Q: How does a binder cover a greasy patch while also satisfying the charges around it?

A: That is the problem at this site on the CRISPR-associated endoribonuclease Cas2 from a Planctomycetaceae bacterium. Its mostly helical surface sets leucines, alanines and a proline among acidic side chains and arginines.

Q: Here is the target sequence: MSVWIAAYDIADDKRRSRVASVLLRLGQRIQDSVFVLHLEPEDLPALRLELGAELARDDLFDLYPVDQRGHRSQWRWQRPIDEYNPVIDLD

And here is the starting nanobody: QVQLQESGGGLVQAGGSLRLSCAASGYTSSIDAMGWYRQAPGKEREFVAAIASNGRTFYADSVKGRFTISRDNAKNTVYLQMNSLKPEDTAVYYCAAYSERGGPTTYWGQGTQVTVSS

In silico complex, binder last:
């Protein structure tokens, strides 16, 4: 399986929800409109067929492959979440 | 440049089965994937199933376990075996073919009516 980043900008709530449902079958959401997907390159035409009928002319959708070196070099900022701990959350 | 012809639609009782066929003709060597969509009256078209060139299959959650997509490469034909049909499966079913050669293009068939009576 190859790793891919999918990102989209879809204004319509229904189309956006349907696209997210497709991507959830293939990977994990990492931002509101950004997913990490696990695909074989041979699967891409079928995925594009599935997505293409959901996407409208003015929607944006991008797929970027992430090789092993790029994946190992990722950097993430996340707010810490403890099950039970009064964290230093300044909110 | 690619023509798609669906067949096999009709009226069936709930719990029954139906098999749809979609034959591709024309510039079929350009086809990278094929699949099925459906549209019920007054509703938006929704994805049903697709099959990739490597034989991997994809299904909408609403049909998984009940529908099976398959492909006969020698005939350039895809099939949709629909089992355990429900009234909510009533729709016009469209075959689709996707090609990236010469730019991304989706080709559509004319549709075949499936009606599931309760």

How are the swaps judged?

A: Every structure and outcome here is computed by a prediction model, not measured. Each step is compared with the best design so far, and numbering is sequential along each chain, with no antibody scheme.

Q: What happens to binding if we go with A33I in CDR1?

A: Predicted binding gets weaker. The binder's Ala33 rests against target Pro45 and Ala46, and with isoleucine the nanobody cannot be placed reliably. There may be room for little more than a methyl group.

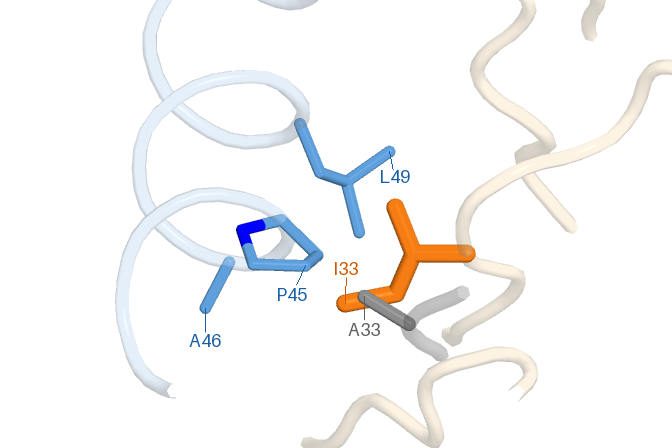
A33I beside target Pro45, Ala46 and Leu49, with the old side chain gray, the new one orange and target residues blue. Throughout, dashed lines are the polar contacts of just the one model drawn; only those that persist from model to model count as bonds in the text.

Q: How does a variant with I51M, E100Q and T106W stack up against the starting design?

A: Behind it, in the prediction. Binder Ile51 and Thr106 only graze the target, while Glu100 forms a salt bridge with target Arg48. Neutral glutamine cannot keep that charge pairing, but with three swaps and no trustworthy pose, the cause stays open.

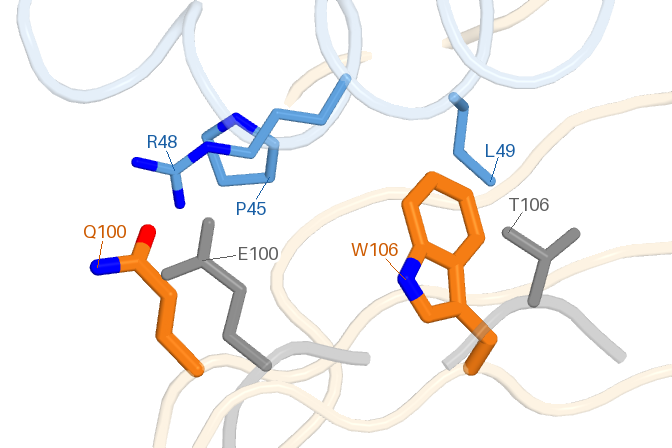
E100Q and T106W with target Pro45, Arg48 and Leu49.

Q: Good or bad for binding: A96E in CDR3?

A: Bad, the model predicts. The binder's Ala96 lies at the edge of target Leu49, and the variant has no dependable placement. A larger, charged group is probably unwelcome beside that leucine.

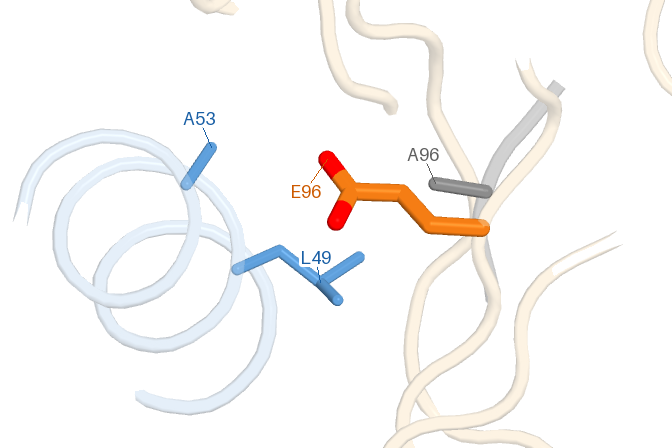
A96E near target Leu49 and Ala53.

Q: Would a variant with Y59V and Y98R outcompete the starting design?

A: Yes, it is predicted to, and both swaps carry forward. In CDR2, Tyr59 brushes target Arg25, whereas valine makes no consistent contact. In CDR3, Tyr98 lies against target Pro45, Arg48 and Leu49, and arginine keeps only Leu49.

Elsewhere, binder Asp32 gains a salt bridge to target Arg48, while binder Tyr37 loses its hydrogen bond to the target backbone. The benefit may come from such rearrangements, but neither swap can be credited alone.

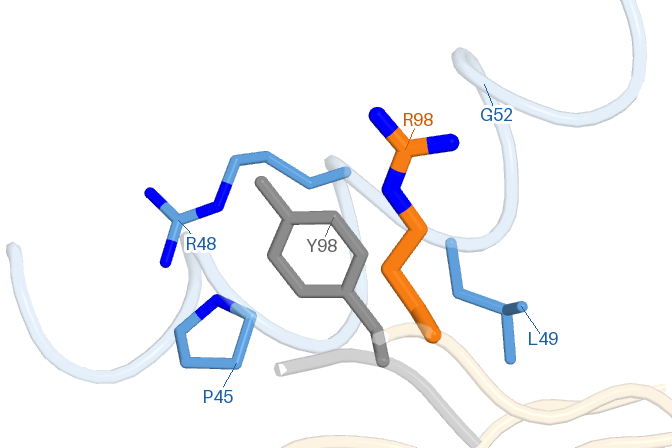
Y98R with target Pro45, Arg48, Leu49 and Gly52.

Q: I only want variants that improve binding. Does D32E with G35R and R56F qualify?

A: It doesn't; predicted binding falls sharply. Binder Asp32 and Arg56 form salt bridges with target Arg48 and Asp43 respectively, and binder Gly35 sits near target Leu49. No convincing pose emerges after lengthening the acid, removing the base and enlarging the glycine, any of which could be responsible.

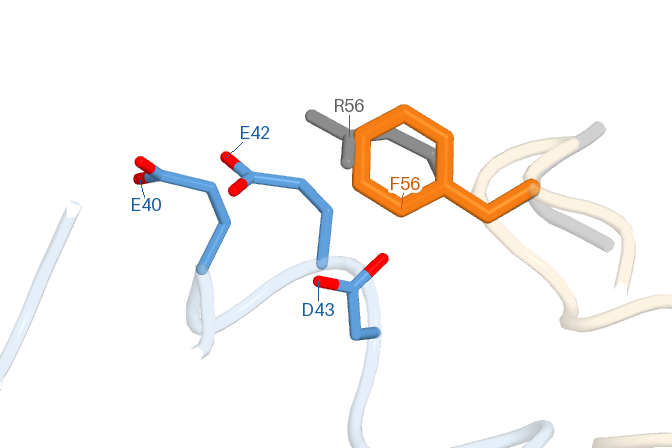
R56F, laid onto the earlier design's pose, with target Glu40, Glu42 and Asp43.

Q: Does M34N in CDR1 weaken or strengthen binding?

A: It strengthens predicted binding and is kept. Both side chains only skim target Leu49, so direct contact doesn't explain it. The effect may be indirect: binder Ala33 regains target Ala46, and binder Tyr37 settles against target Leu49 and hydrogen-bonds to its backbone, although salt bridges from binder Asp32 and Glu44 disappear.

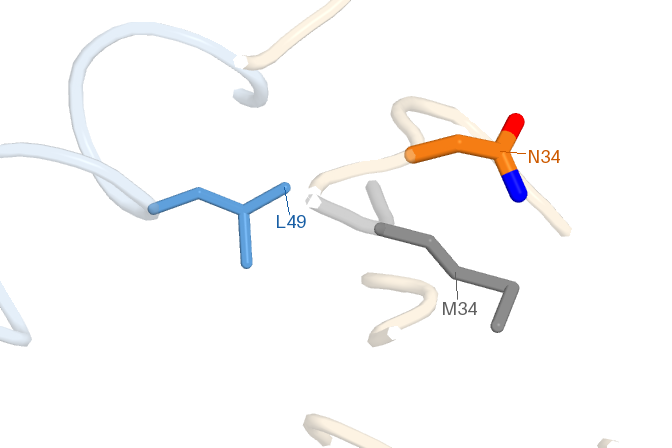
M34N near target Leu49.

Q: What happens if we go with S53R in CDR2?

A: Modelled binding improves, so the swap joins the best design so far. Serine and arginine alike hardly reach target Glu42, and a backbone hydrogen bond from binder Val59 to target Arg25 is lost. The contacts don't account for the gain, though longer-range attraction to the acidic patch might.

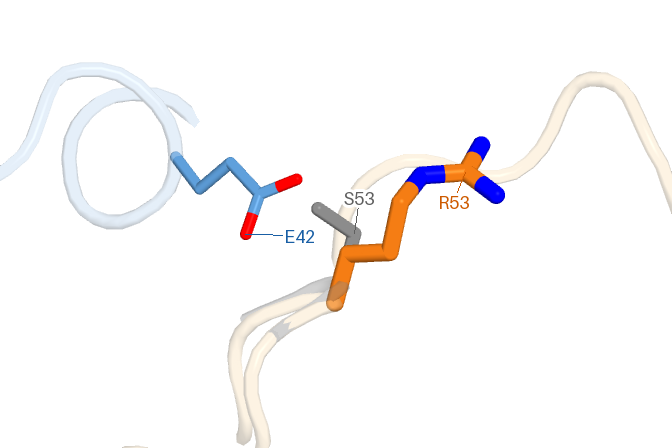
S53R near target Glu42.

Q: How does T28I with T106V compare with the best design so far?

A: Roughly level in the prediction, so neither is adopted here. Binder position 28 has no lasting target contact either way. Val106 in CDR3 makes nonpolar contact with target Leu49, but binder Glu100 stops packing against target Arg48, perhaps an even trade.

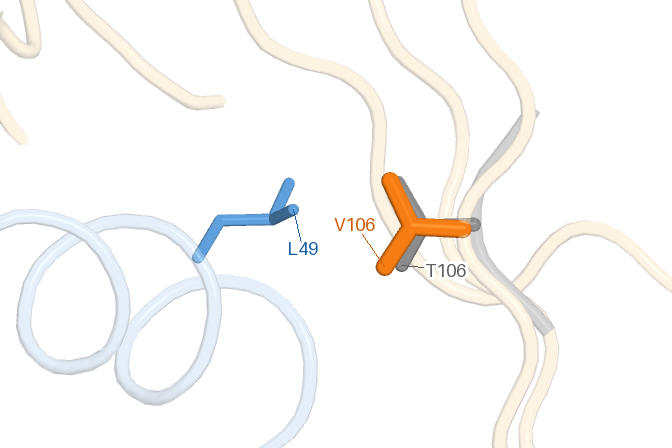
T106V beside target Leu49.

Q: Is the combination of A33V, V59T and R98I good or bad?

A: Very bad for predicted binding. In the best design so far, Ala33 meets target Pro45 and Ala46, Arg98 now spans target Pro45, Arg48 and Leu49, and Val59 is peripheral. The variant's placement is uncertain. Crowding by valine would echo A33I, but the other swaps may contribute.

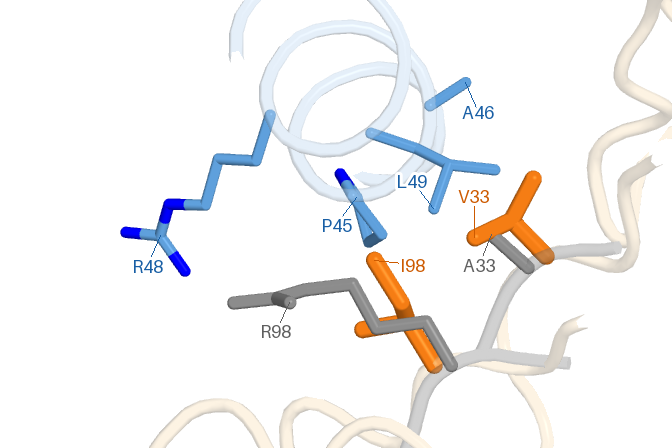
R98I and A33V with target Pro45, Ala46, Arg48 and Leu49.

Q: Would the T106P variant outcompete the best design so far?

A: No, it is expected to lose. Proline presses against target Leu49, which threonine only grazes, but binder Glu100 loses both its packing and its salt bridge with target Arg48. Proline's constrained backbone may reshape CDR3 enough to break that pair, which valine spares.

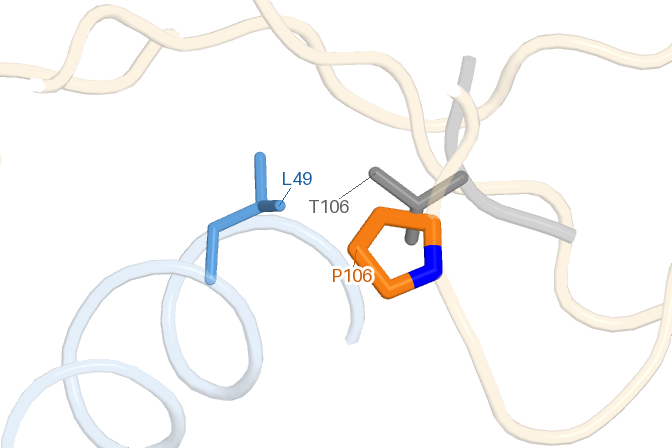
T106P beside target Leu49.

Q: Does F58I in CDR2 make the cut as an improvement?

A: It doesn't; computed binding goes down. The binder's Phe58 covers target Leu26, Asp43, Ala46 and Leu47, while isoleucine reaches only Ala46 and Leu47. The nanobody also shifts, and its Tyr37 trades the backbone of target Leu49 for that of Glu50. The broad ring seems to fill this surface better than a shorter, branched chain.

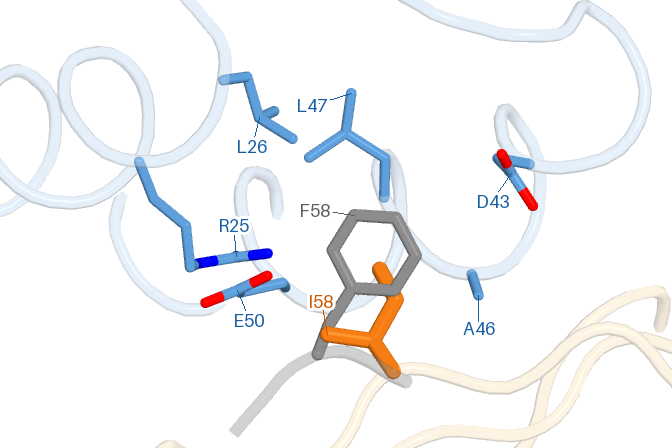
F58I with target Leu26, Asp43, Ala46, Leu47 and their neighbors.

Q: Do A33M and N34I together weaken or strengthen binding?

A: They weaken it greatly in the model, leaving no reliable pose. Methionine adds bulk where binder Ala33 fits against target Pro45 and Ala46, and isoleucine replaces the binder's previously favorable Asn34, near target Leu49. Either or both could matter.

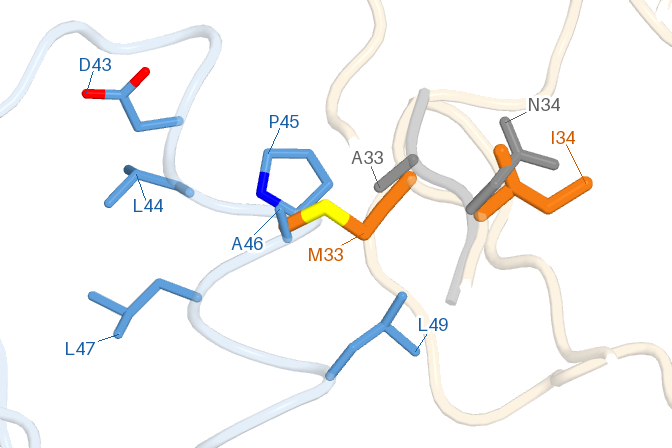
A33M and N34I, laid onto the earlier design's pose, with target residues including Pro45, Ala46 and Leu49.

Q: What happens with T106V by itself?

A: Nothing really; predicted binding is roughly unchanged, and threonine stays for this step. Trading a hydroxyl for a methyl again brings closer contact with target Leu49, and again costs binder Glu100 its packing against target Arg48. An added contact need not be a net gain.

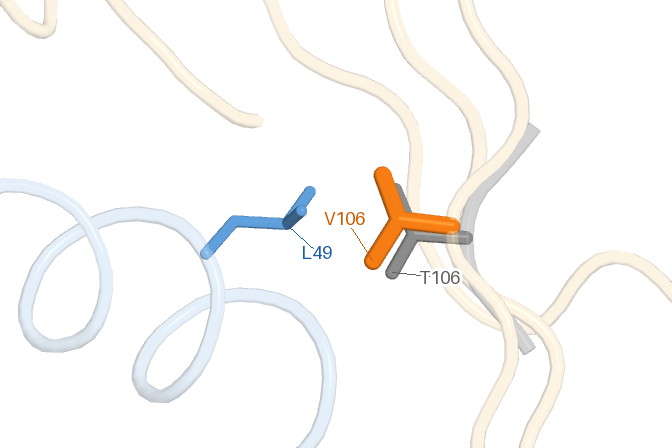
T106V with target Leu49.

Q: Where does a variant with D32Y, I51L and R56N stand against the best design so far?

A: Far behind, by prediction. Binder Asp32 rests on target Pro45, and binder Ile51 scarcely meets target Ala46. Binder Arg56 pairs with target Asp43 and hydrogen-bonds to the backbone of target His38. Asparagine lacks that reach and charge, making it a suspect, but the swaps aren't separated and the variant's pose is unresolved.

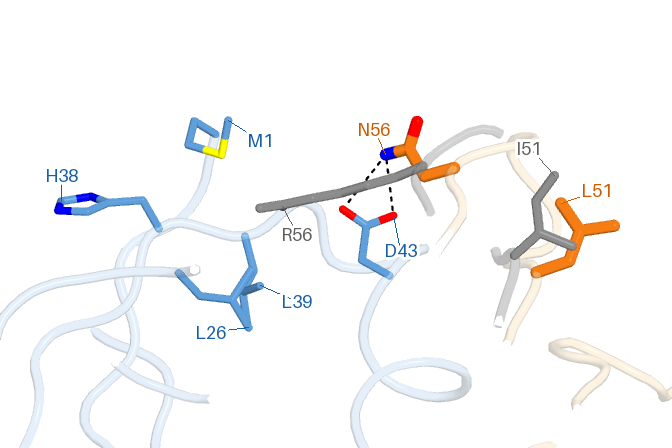
R56N and I51L with target Met1, Leu26, His38, Leu39 and Asp43.

Q: Good or bad: R56Y, F58Y and V59E together?

A: Bad by a wide predicted margin, with no credible placement. The binder gives up Arg56's salt bridge to target Asp43, adds a hydroxyl to the ring lying against target Leu26 and Leu47, and puts an acid near target Arg25. Their individual effects can't be untangled.

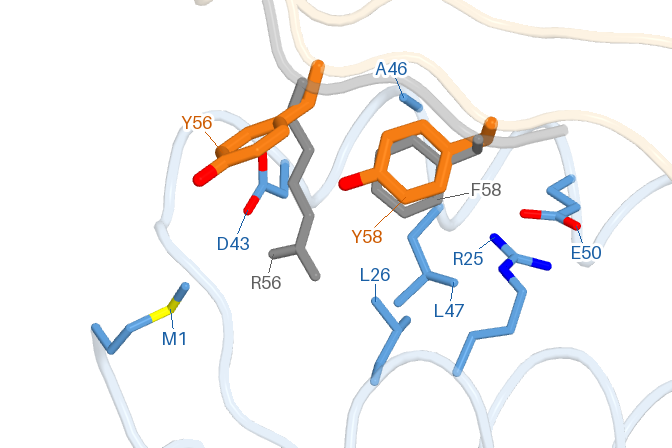
F58Y and R56Y with target residues including Leu26, Asp43, Ala46 and Leu47.

Q: Would a variant carrying S29F, N54G and T106V win the target from the best design so far?

A: Plausibly yes, the model says, and all three carry forward. Binder position 29 makes no stable target contact before or after. Gly54 gives up asparagine's hydrogen bond to target Asp43 and most of its contact with target Glu42, while Val106 leans on target Leu49.

Since T106V alone is neutral, the gain probably involves the other swaps. Glycine might ease the CDR2 turn, but the contacts offer no clear explanation.

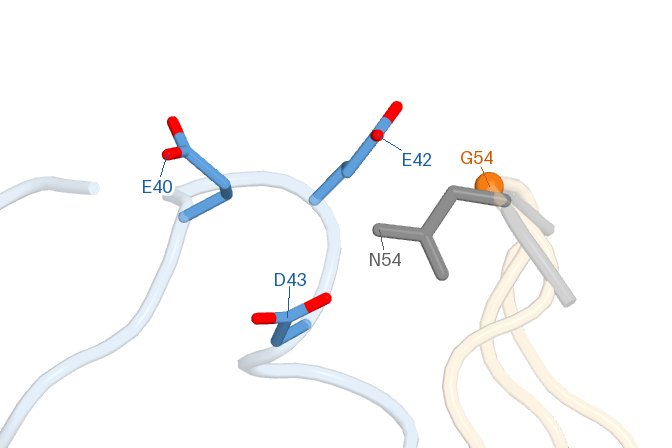
N54G with target Glu40, Glu42 and Asp43.

Q: If I keep only improvements, does F58L with R98G qualify?

A: It doesn't; expected binding drops steeply. Binder Leu58 touches target Ala46 and Glu50 but loses the ring's contacts with Leu26, Asp43 and Leu47. Binder Gly98 has no side chain to lay across target Pro45, Arg48 and Leu49, and the nanobody shifts. The lost packing apparently outweighs any relief from removing a positive charge near target Arg48.

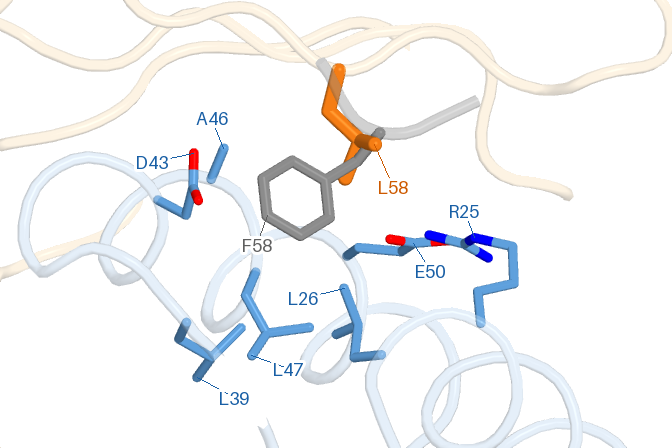
F58L with target residues including Leu26, Asp43, Ala46, Leu47 and Glu50.

Q: Does R56H weaken or strengthen binding?

A: It weakens predicted binding. Histidine still touches target Asp43 and hydrogen-bonds to it, but arginine's salt bridge and its bond to the backbone of target His38 are gone. This lone swap suggests that length and positive charge matter here, and histidine is shorter and mostly neutral.

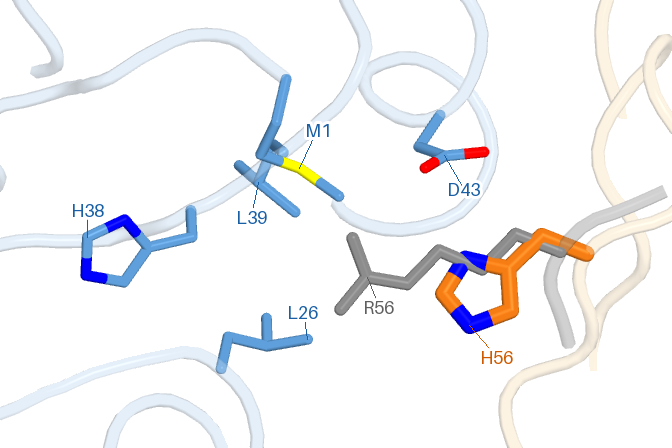
R56H with target Met1, Leu26, His38, Leu39 and Asp43.

Q: Which design comes out best overall?

A: The one carrying S29F, M34N, S53R, N54G, Y59V, Y98R and T106V. It is predicted to bind far better than the start, with a confidently modelled interface.

Its sequence is: QVQLQESGGGLVQAGGSLRLSCAASGYTFSIDANGWYRQAPGKEREFVAAIARGGRTFVADSVKGRFTISRDNAKNTVYLQMNSLKPEDTAVYYCAARSERGGPTVYWGQGTQVTVSS

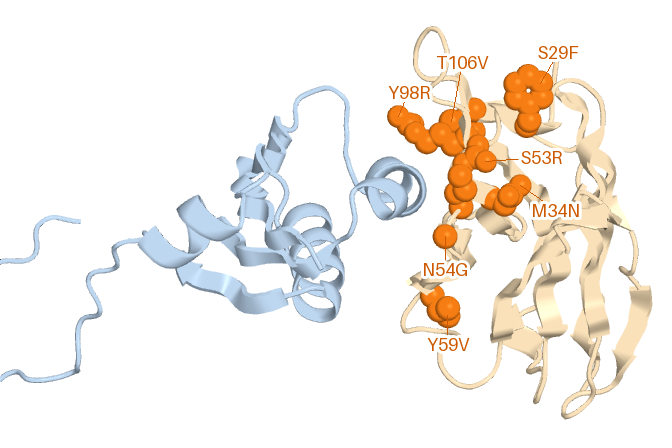
The whole final complex, with the target pale blue, the binder pale orange and side chains that differ from the start as orange spheres.

Q: So what does this target want from a binder?

A: The predictions favor close nonpolar packing in the middle. That means the binder's Phe58 ring over target Leu26, Ala46 and Leu47, and a small Ala33 against target Pro45 and Ala46. Binder Tyr37, Phe47, Ala50, Arg98 and Val106 gather around target Leu49, so the framework shares the work with the loops.

Around that center, they favor complementary charges: binder Arg56 with target Asp43, binder Glu100 with target Arg48 and, though no swap tests it, binder Asp61 with target Arg25. They also favor binder Asn34 and Arg53, despite little direct contact.

On the binder, they argue against smaller aliphatic residues at 58, replacing arginine at 56, extra bulk at 33, glutamate at 96 and proline at 106. A long side chain at 98 also looks preferable, though that evidence comes only from combined swaps.